# Reshaping a minibinder for a pyridoxamine 5'-phosphate oxidase family protein

The target was a pyridoxamine 5'-phosphate oxidase family protein from a Chitinophagaceae bacterium. Its site was a surface of β-strands and adjoining loops, where aromatic and aliphatic side chains lay beside polar ones.

Target sequence: MPAIKSNPVRGSLNSMRDMILSSATPLFTSSLTKRPVPMKPHGDSLVEPDGSILFFVDGCVLSRVDGRTHRAQLFYANGRETSYLSVTGNVELVNDPDTIRGCRNRQTVAGAIADTDVLVKVTPVTAFCWNTRTGELVPLIKPAG

Starting binder, 94 residues: MEEEELMAAIAEVKKKIPGRNPANKEIYEEMSELLDEIEDDEEPSIEDFADYFVRLLELSNSFAEIVAKSDDPEDKEIYQLMIELLKILAAFLQ

Structure prediction before any mutation:
């Protein structure tokens, strides 16, 4: 199914980026495997200005599907577990060597990315942030329409 | 010990489901079904916890859209409890 672009709430991409960059334990699930299995991204997640999220995962558990966009879910908690971010989006494998090298070079820990790791790009479709102390649920990205 | 916490959290969500807005009946039925499945699983594997996490996360995302538009404080409370369940399941996936 082709990706339907979303309409970010004003200022929301910065909020999403801040949550992602501060997260201690991100989890990623995807239909790229026959059975969706949560896995931890390796190394740092990177957030592009357009809201795309890039990160490496163990390539042994992924398969590539010819040209199709797949759905992904991301779950983030800040280090104090007082805010949670849930992202759904369209996922694709990144095969461009310059992009892979660029993302590998942006890692804060040397050696965090194995040679067998693959780069994944998630284009968000929905994003919700929830604060456990205030009970506030904030939509950051909503589907278009 | 974590299993006891999981069962308690499931019970809290199930307590809140009855009598909810009939327009959202389908998502509450899906919640009850999933929670019953988790509760009935006597010896869940890591793969089973992973499946439960994925399914609960998907439901929570669908439900968040409802909560964002809802005037019912119980919907928000159920969402808070679902997030607590996700935290507990995520701990099993360390």
């Amino acid at each position: 199914m082709p990706a339907i672009k979303s309409n970010p709430v004003r200022g929301s991409l910065n909020s999403m980026r801040d949550m992602i960059l501060s997260s201690a334990t991100p989890l990623f699930t995807s239909s790229l495997t026959k059975r969706p299995v949560p896995m931890k991204p390796h190394g740092d997640s990177l957030v592009e200005p357009d809201g795309s999220i890039l990160f490496f995962v163990d390539g042994c558990v992924l398969s590539r599907v010819d040209g199709r966009t797949h759905r992904a879910q991301l779950f983030y908690a800040n280090g104090r577990e007082t805010s949670y971010l849930s992202v759904t989006g369209n996922v694709e494998l990144v095969n461009d060597p310059d992009t892979i090298r660029g993302c590998r070079n942006r890692q804060t820990v040397a050696g965090a990315i194995a040679d067998t790791d693959v780069l994944v790009k998630v284009t968000p479709v929905t994003a919700f942030c929830w604060n456990t102390r205030t009970g506030e649920l904030v939509p950051l990205i909503k589907p278009a329409g | 010990m974590e299993e006891e916490e999981l069962m308690a959290a499931i019970a809290e969500v199930k307590k809140k489901i009855p009598g909810r807005n009939p327009a959202n009946k389908e998502i509450y039925e899906e919640m009850s079904e999933l929670l019953d499945e988790i509760e009935d699983d006597e010896e869940p594997s890591i793969e089973d916890f992973a499946d439960y996490f994925v399914r609960l996360l998907e439901l929570s995302n669908s439900f968040a859209e409802i909560v964002a538009k809802s005037d019912d404080p119980e919907d928000k409370e159920i969402y808070q409890l679902m997030i607590e369940l996700l935290k507990i399941l995520a701990a099993f996936l360390q």

The binder presented helices 3 and 4 to this surface. Its F53, V54 and L57 covered the region around target P38 and F75, its N61 met target Q73, S86 and T88, and its Y79 and I83 lay against target W130.

All structures and binding effects here were predicted by a model, and none was measured. Each design was made from the best one so far, the incumbent, and compared with it.

## 1. A68V

Binder A68, on helix 3, only grazed target F128 and L137. Valine was predicted to stabilize the complex greatly, and this design became the incumbent. V68 packed against both residues and also reached target P139, so its extra methyl groups probably filled hydrophobic space that alanine had left open.

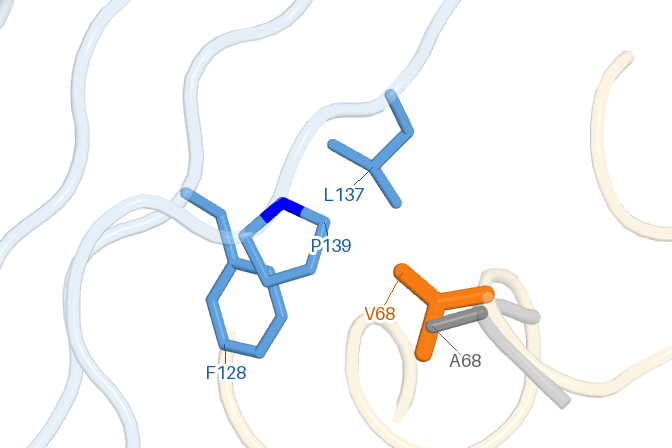
A68V beside target F128, L137 and P139, with the old side chain gray, the new one orange and target residues blue. Only one of the repeated predictions is pictured each time, with dashes for its possible hydrogen bonds; the description keeps to bonds found in a majority of the models.

## 2. V54L, N61S and K76I

On helix 3, V54 rested on target T29 and P38, while N61 hydrogen-bonded to target Q73 and S86 and touched T88. On helix 4, K76 hydrogen-bonded to the backbone of target G135. Together the changes were computed to be very unfavorable and were dropped. No reliable binding pose emerged. Lost hydrogen bonds or crowding by leucine could each have contributed.

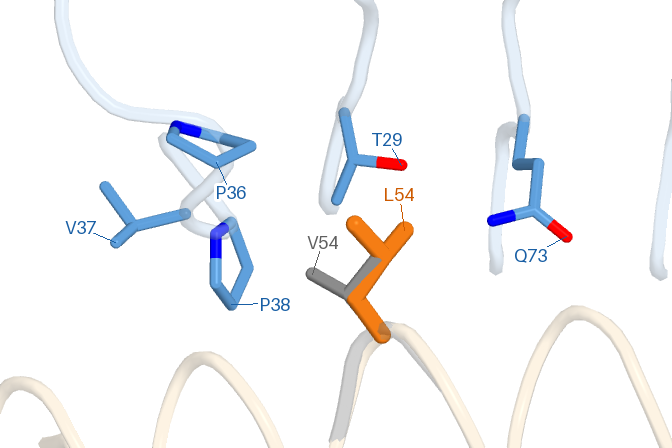
V54L overlaid on the earlier pose, near target T29, P36, P38 and Q73.

## 3. E47Y, E65N and Y79E

Binder E47 brushed target R35, E65 lay against target F128, and Y79 covered target W130 and L137. This combination was predicted to be very harmful, and the incumbent stood. The binder could not be placed with confidence. Putting a carboxylate against hydrophobic side chains was a plausible cause, though Y79E was never tested alone.

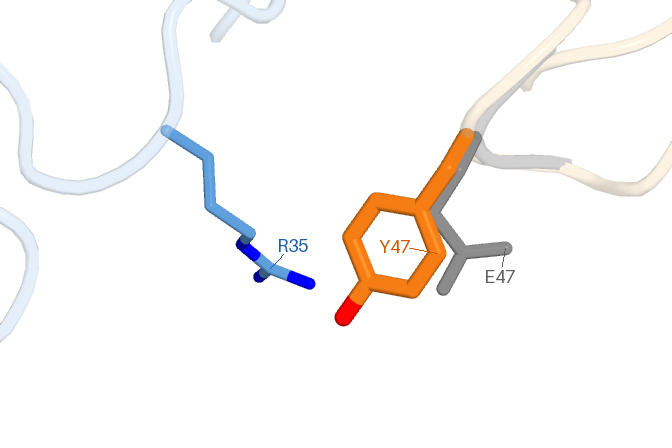
E47Y superimposed on the earlier pose, beside target R35.

## 4. V54I

Binder V54 sat against target T29 and P38. Isoleucine, just one carbon larger, was predicted to destabilize the complex and was not kept. It still touched target T29 but met P36 instead of P38, suggesting that the larger group could not settle where valine had.

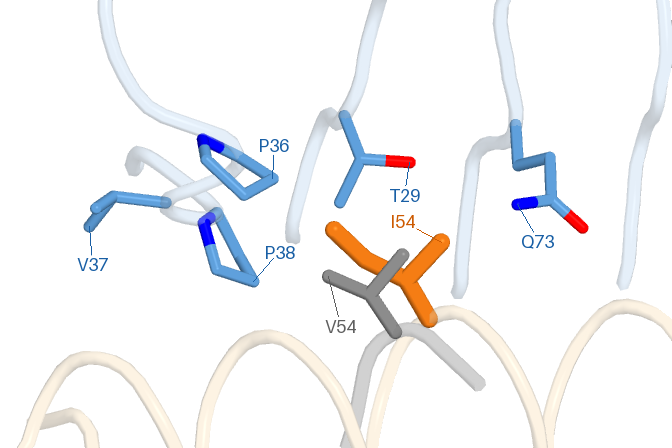
V54I among target T29, P36, V37, P38 and Q73.

## 5. E58Y

E58, on helix 3, leaned on target Q73 and made a backbone hydrogen bond with it. Tyrosine was computed to be strongly unfavorable and was discarded. It scarcely reached Q73, and a new contact between binder I83 and target W130 did not compensate. The bulky ring may have disturbed the helix's close approach.

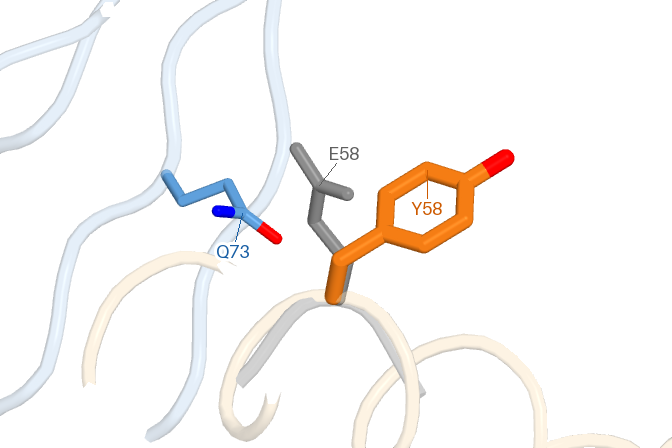
E58Y beside target Q73.

## 6. E47N

E47, on helix 3, made only glancing contact with target R35. Asparagine was predicted to be harmless but no real gain, so the incumbent remained. Its contact with R35 was equally light, suggesting that the negative charge mattered little in this design.

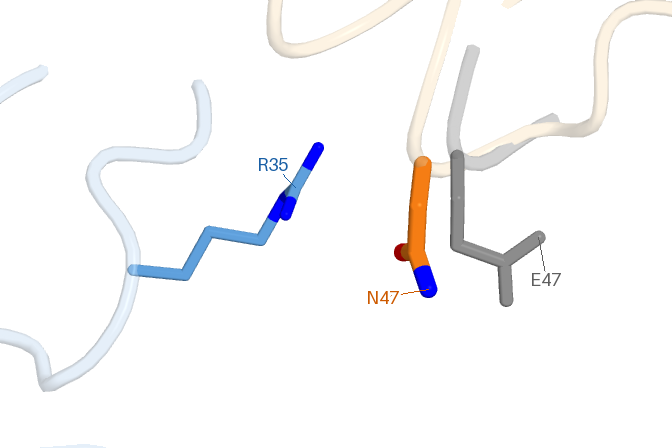
E47N beside target R35.

## 7. E58A, V68A and L86Q

Binder E58 engaged target Q73, V68 nestled among target F128, L137 and P139, and L86, on helix 4, touched target F75. The changes were predicted to destabilize the complex severely and were rejected. There was no trustworthy pose to inspect. Reverting V68 presumably surrendered the earlier gain, and a polar glutamine against F75 may have added to the cost.

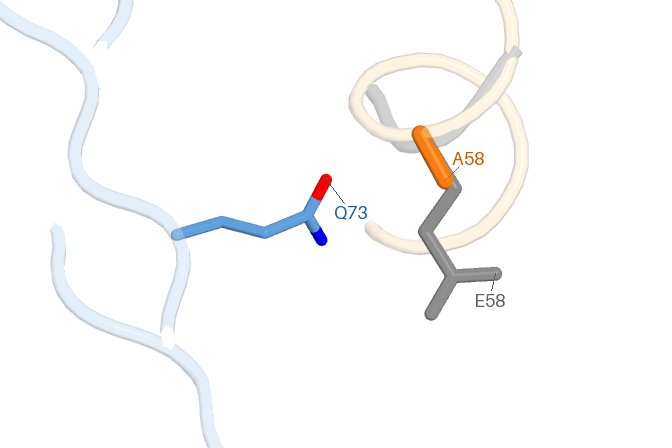
E58A overlaid on the earlier pose, next to target Q73.

## 8. A50G

In the incumbent, A50 on helix 3 packed against target V37. Removing its methyl group was predicted to be helpful, and G50 was carried forward with V68. Glycine only skimmed target P36 and P38, but binder V54 gained a backbone hydrogen bond to target Q73, and binder I83 met target W130. Glycine usually costs helix stability, but here it may have let the binder seat better against the target loop.

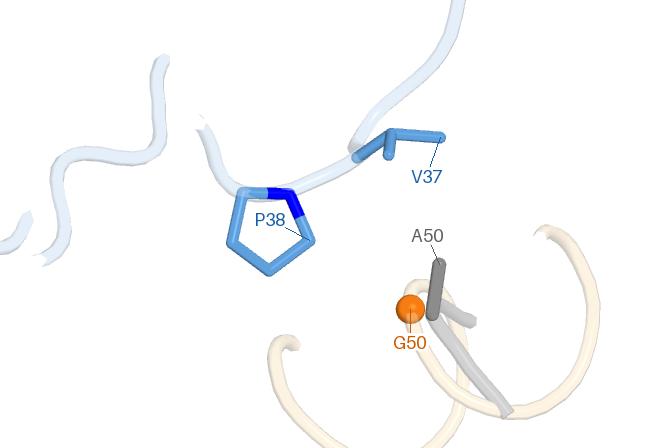
A50G near target V37 and P38.

## 9. N61V

Binder N61 hydrogen-bonded to target Q73 and S86 while resting on T88. Valine was computed to be highly unfavorable, so asparagine stayed. V61 kept the T88 contact but lost the hydrogen bonds, and the backbone bonds from binder V54 and E58 to target Q73 also disappeared. The amide therefore seemed to position this stretch of helix over the target's polar patch.

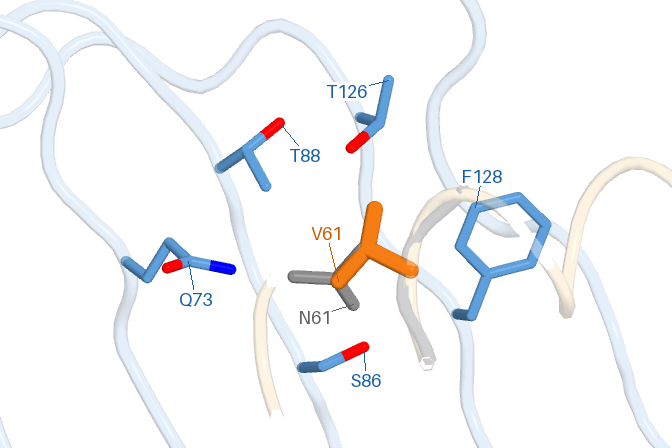
N61V among target Q73, S86, T88, T126 and F128.

## 10. N61H, A64R and L86P

Binder N61 bonded to target Q73 and S86, A64 lay on target F128, and L86 met target F75. The set was predicted to be very harmful and went no further. Its binding geometry remained uncertain. Proline could have distorted helix 4, and either larger side chain could have crowded helix 3 against the target.

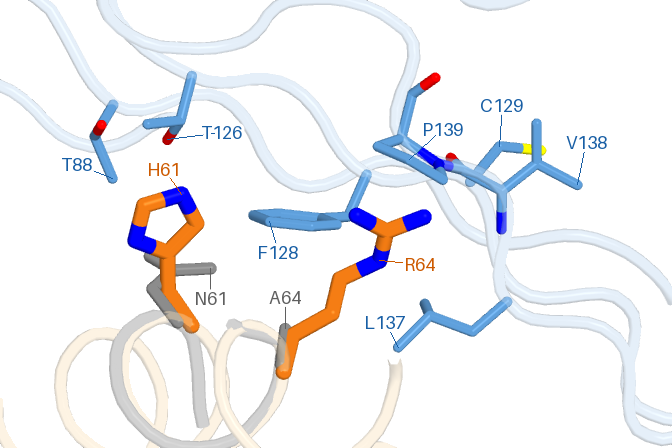
N61H and A64R placed on the earlier pose, near target T88, T126, F128, L137 and P139.

## 11. V13L, K87A and A90M

V13, on helix 1, had no persistent target contact. On helix 4, K87 packed against and hydrogen-bonded to target Y84, while A90 just reached target L27. The combination was computed to be favorable, and all three changes entered the incumbent.

M90 spread across target P26, L27 and F75, A87 still touched target Y84 without the hydrogen bond, and L13 stayed off the interface. Binder L93 moved from target P38 to L27, and binder V54 and E58 lost their backbone bonds to target Q73. Methionine's added hydrophobic packing was the likeliest benefit, but no design isolated it.

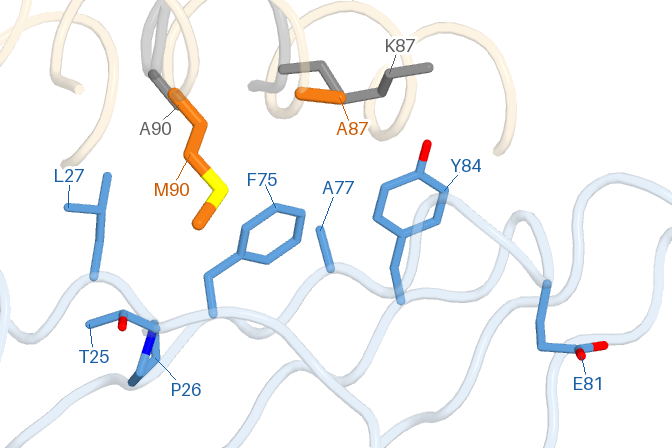
A90M and K87A with target P26, L27, F75, E81 and Y84.

## 12. G50V, N61H and Y79L

Binder G50 grazed target P38, N61 held target Q73, S86 and T88, and Y79 rested on target W130 and L137. These changes were predicted to destabilize the complex greatly, and none was kept.

V50 packed against target P38, and L79 retained tyrosine's partners. H61 hydrogen-bonded to target S86, T88 and T126 and packed more widely, but let go of Q73. Helix 4 gained contacts with target T25 and T132, while binder E47 lost a salt bridge to target R35 and binder F53 left target P38. The new contacts may thus have reflected a shifted, poorer fit.

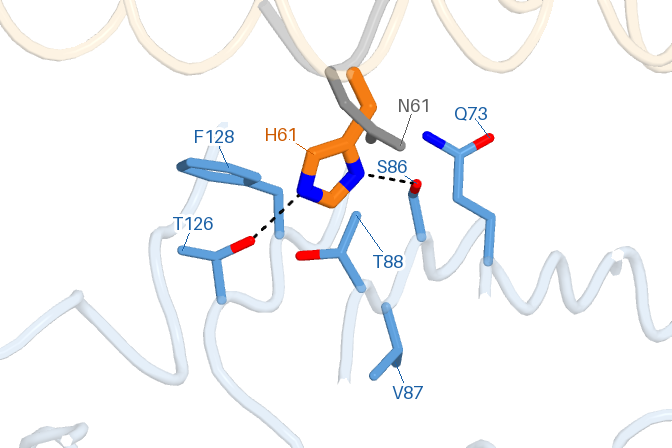
N61H among target Q73, S86, T88, T126 and F128.

## 13. L85I

L85, on helix 4, had no lasting contact with the target. Isoleucine was computed to be about neutral and was not adopted. It too stayed off the interface. Binder K76, I83 and L93 picked up contacts with target W130, F75 and P38, respectively, without evident benefit.

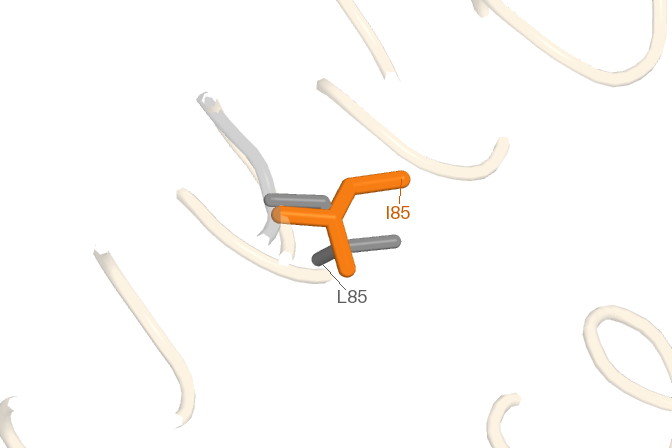
L85I, with no target residue close enough to draw.

## 14. L57P

L57, within helix 3, lay against target Q73 and F75. Proline was predicted to be severely harmful, leaving the incumbent in place. P57 kept only Q73. Binder F53 also lost target F75, and binder V54 slid from target T29 and P38 to P36. Lacking both leucine's reach and a backbone NH, proline probably disrupted the helix along with its packing.

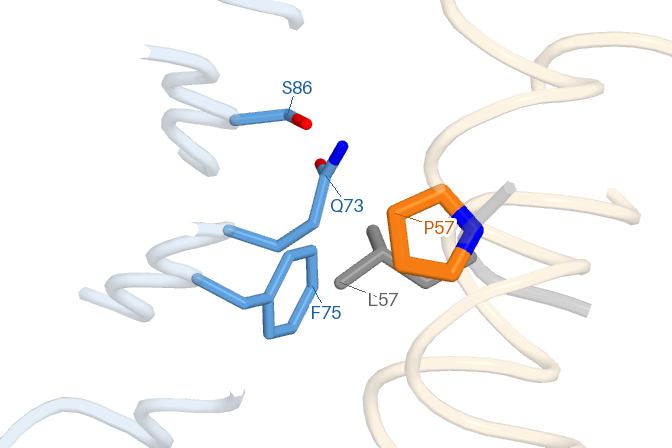
L57P near target Q73, F75 and S86.

## 15. V54D, K76L and L86M

Binder V54 contacted target T29 and P38, K76 lightly touched target W130 and G135, and L86 sat on target F75. Computed to be very unfavorable, this design was set aside. It gave no dependable pose. Burying aspartate in valine's place was a reasonable suspect, although the other changes could not be excluded.

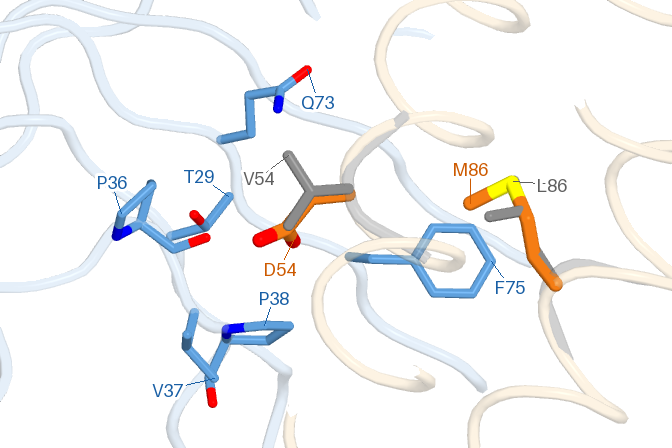
V54D and L86M overlaid on the earlier pose, near target T29, P38, Q73 and F75.

## 16. E58D

By now, binder E58 only brushed target Q73. Shortening it to aspartate was predicted to be harmless, with no clear advantage, and E58 stayed. D58 made similarly faint contact, consistent with a position that tolerated a smaller acid although it had earlier resisted a large ring.

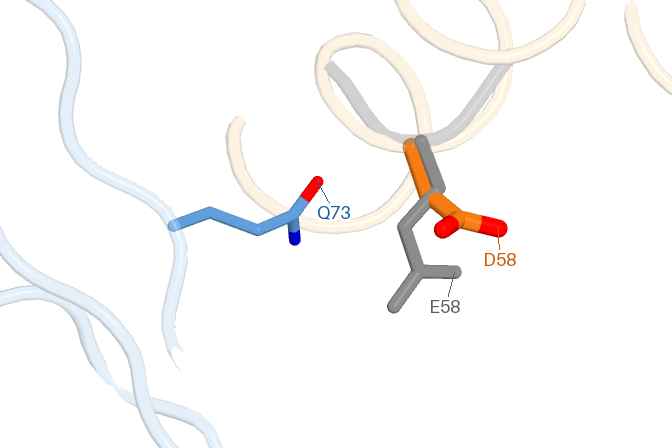
E58D beside target Q73.

## 17. E43D

E43 lay in a binder loop without a regular partner on the target. Aspartate was predicted to leave the stability of the complex essentially unchanged and was not retained. It kept the charge and likewise stayed clear of the target, which probably explained the indifference.

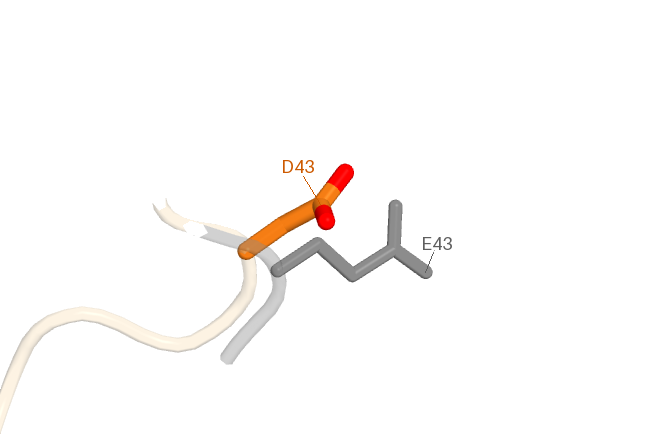
E43D, with no target residue near enough to show.

## 18. G50Q, E65N and L86N

Binder G50 skimmed target P38, E65 rested on target F128, and L86 packed against target F75. The combination was predicted to be strongly destabilizing and was dropped. Each new side chain packed against the same partner. Binder I83 and L93 gained target F75 and P38, respectively, while binder E47 lost its packing and salt bridge with target R35. Bulk at position 50 or a polar amide against F75 might have been responsible, but the contacts did not settle this.

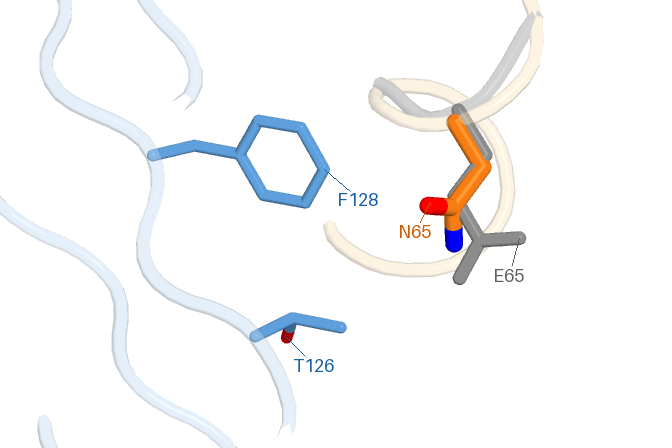
E65N near target T126 and F128.

## The final design and what the target favored

Design 11 was the best overall. It carried V13L, A50G, A68V, K87A and A90M, had a confidently modelled interface, and was computed to be far more favorable than the starting binder.

Final sequence: MEEEELMAAIAELKKKIPGRNPANKEIYEEMSELLDEIEDDEEPSIEDFGDYFVRLLELSNSFAEIVVKSDDPEDKEIYQLMIELLAILMAFLQ

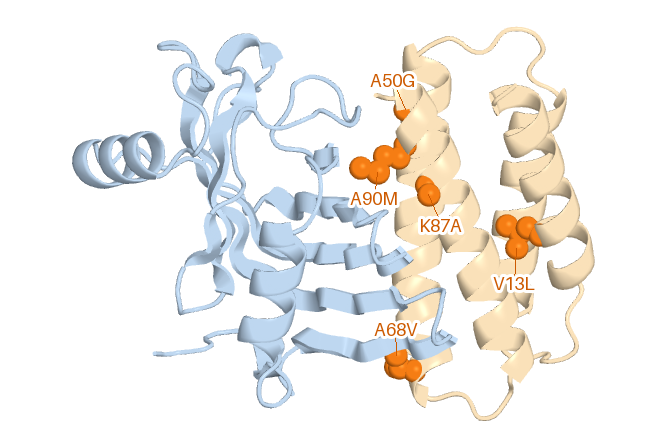
The final complex, with the target pale blue, the binder pale orange and side chains that differ from the start as orange spheres.

The predictions favored a polar anchor flanked by hydrophobic packing. Asparagine at binder position 61 supplied the anchor by hydrogen-bonding to target Q73 and S86. On one side, binder V68 fitted against target F128, L137 and P139, with binder Y79 and I83 covering target W130. On the other, binder F53, L57 and L86 gathered around target F75, joined by a long nonpolar M90 whose benefit was seen only alongside V13L and K87A.

Near the target's P36 to P38 loop, the predictions preferred compact binder residues, with glycine over alanine at 50 and valine over isoleucine at 54. Conservative changes at binder positions 43, 47, 58 and 85 made little difference. The clearest things to avoid were proline at 57, a bulky ring at 58 and a nonpolar replacement at 61. Combined changes also argued, less directly, against charge at 54 or 79 and polar side chains at 86.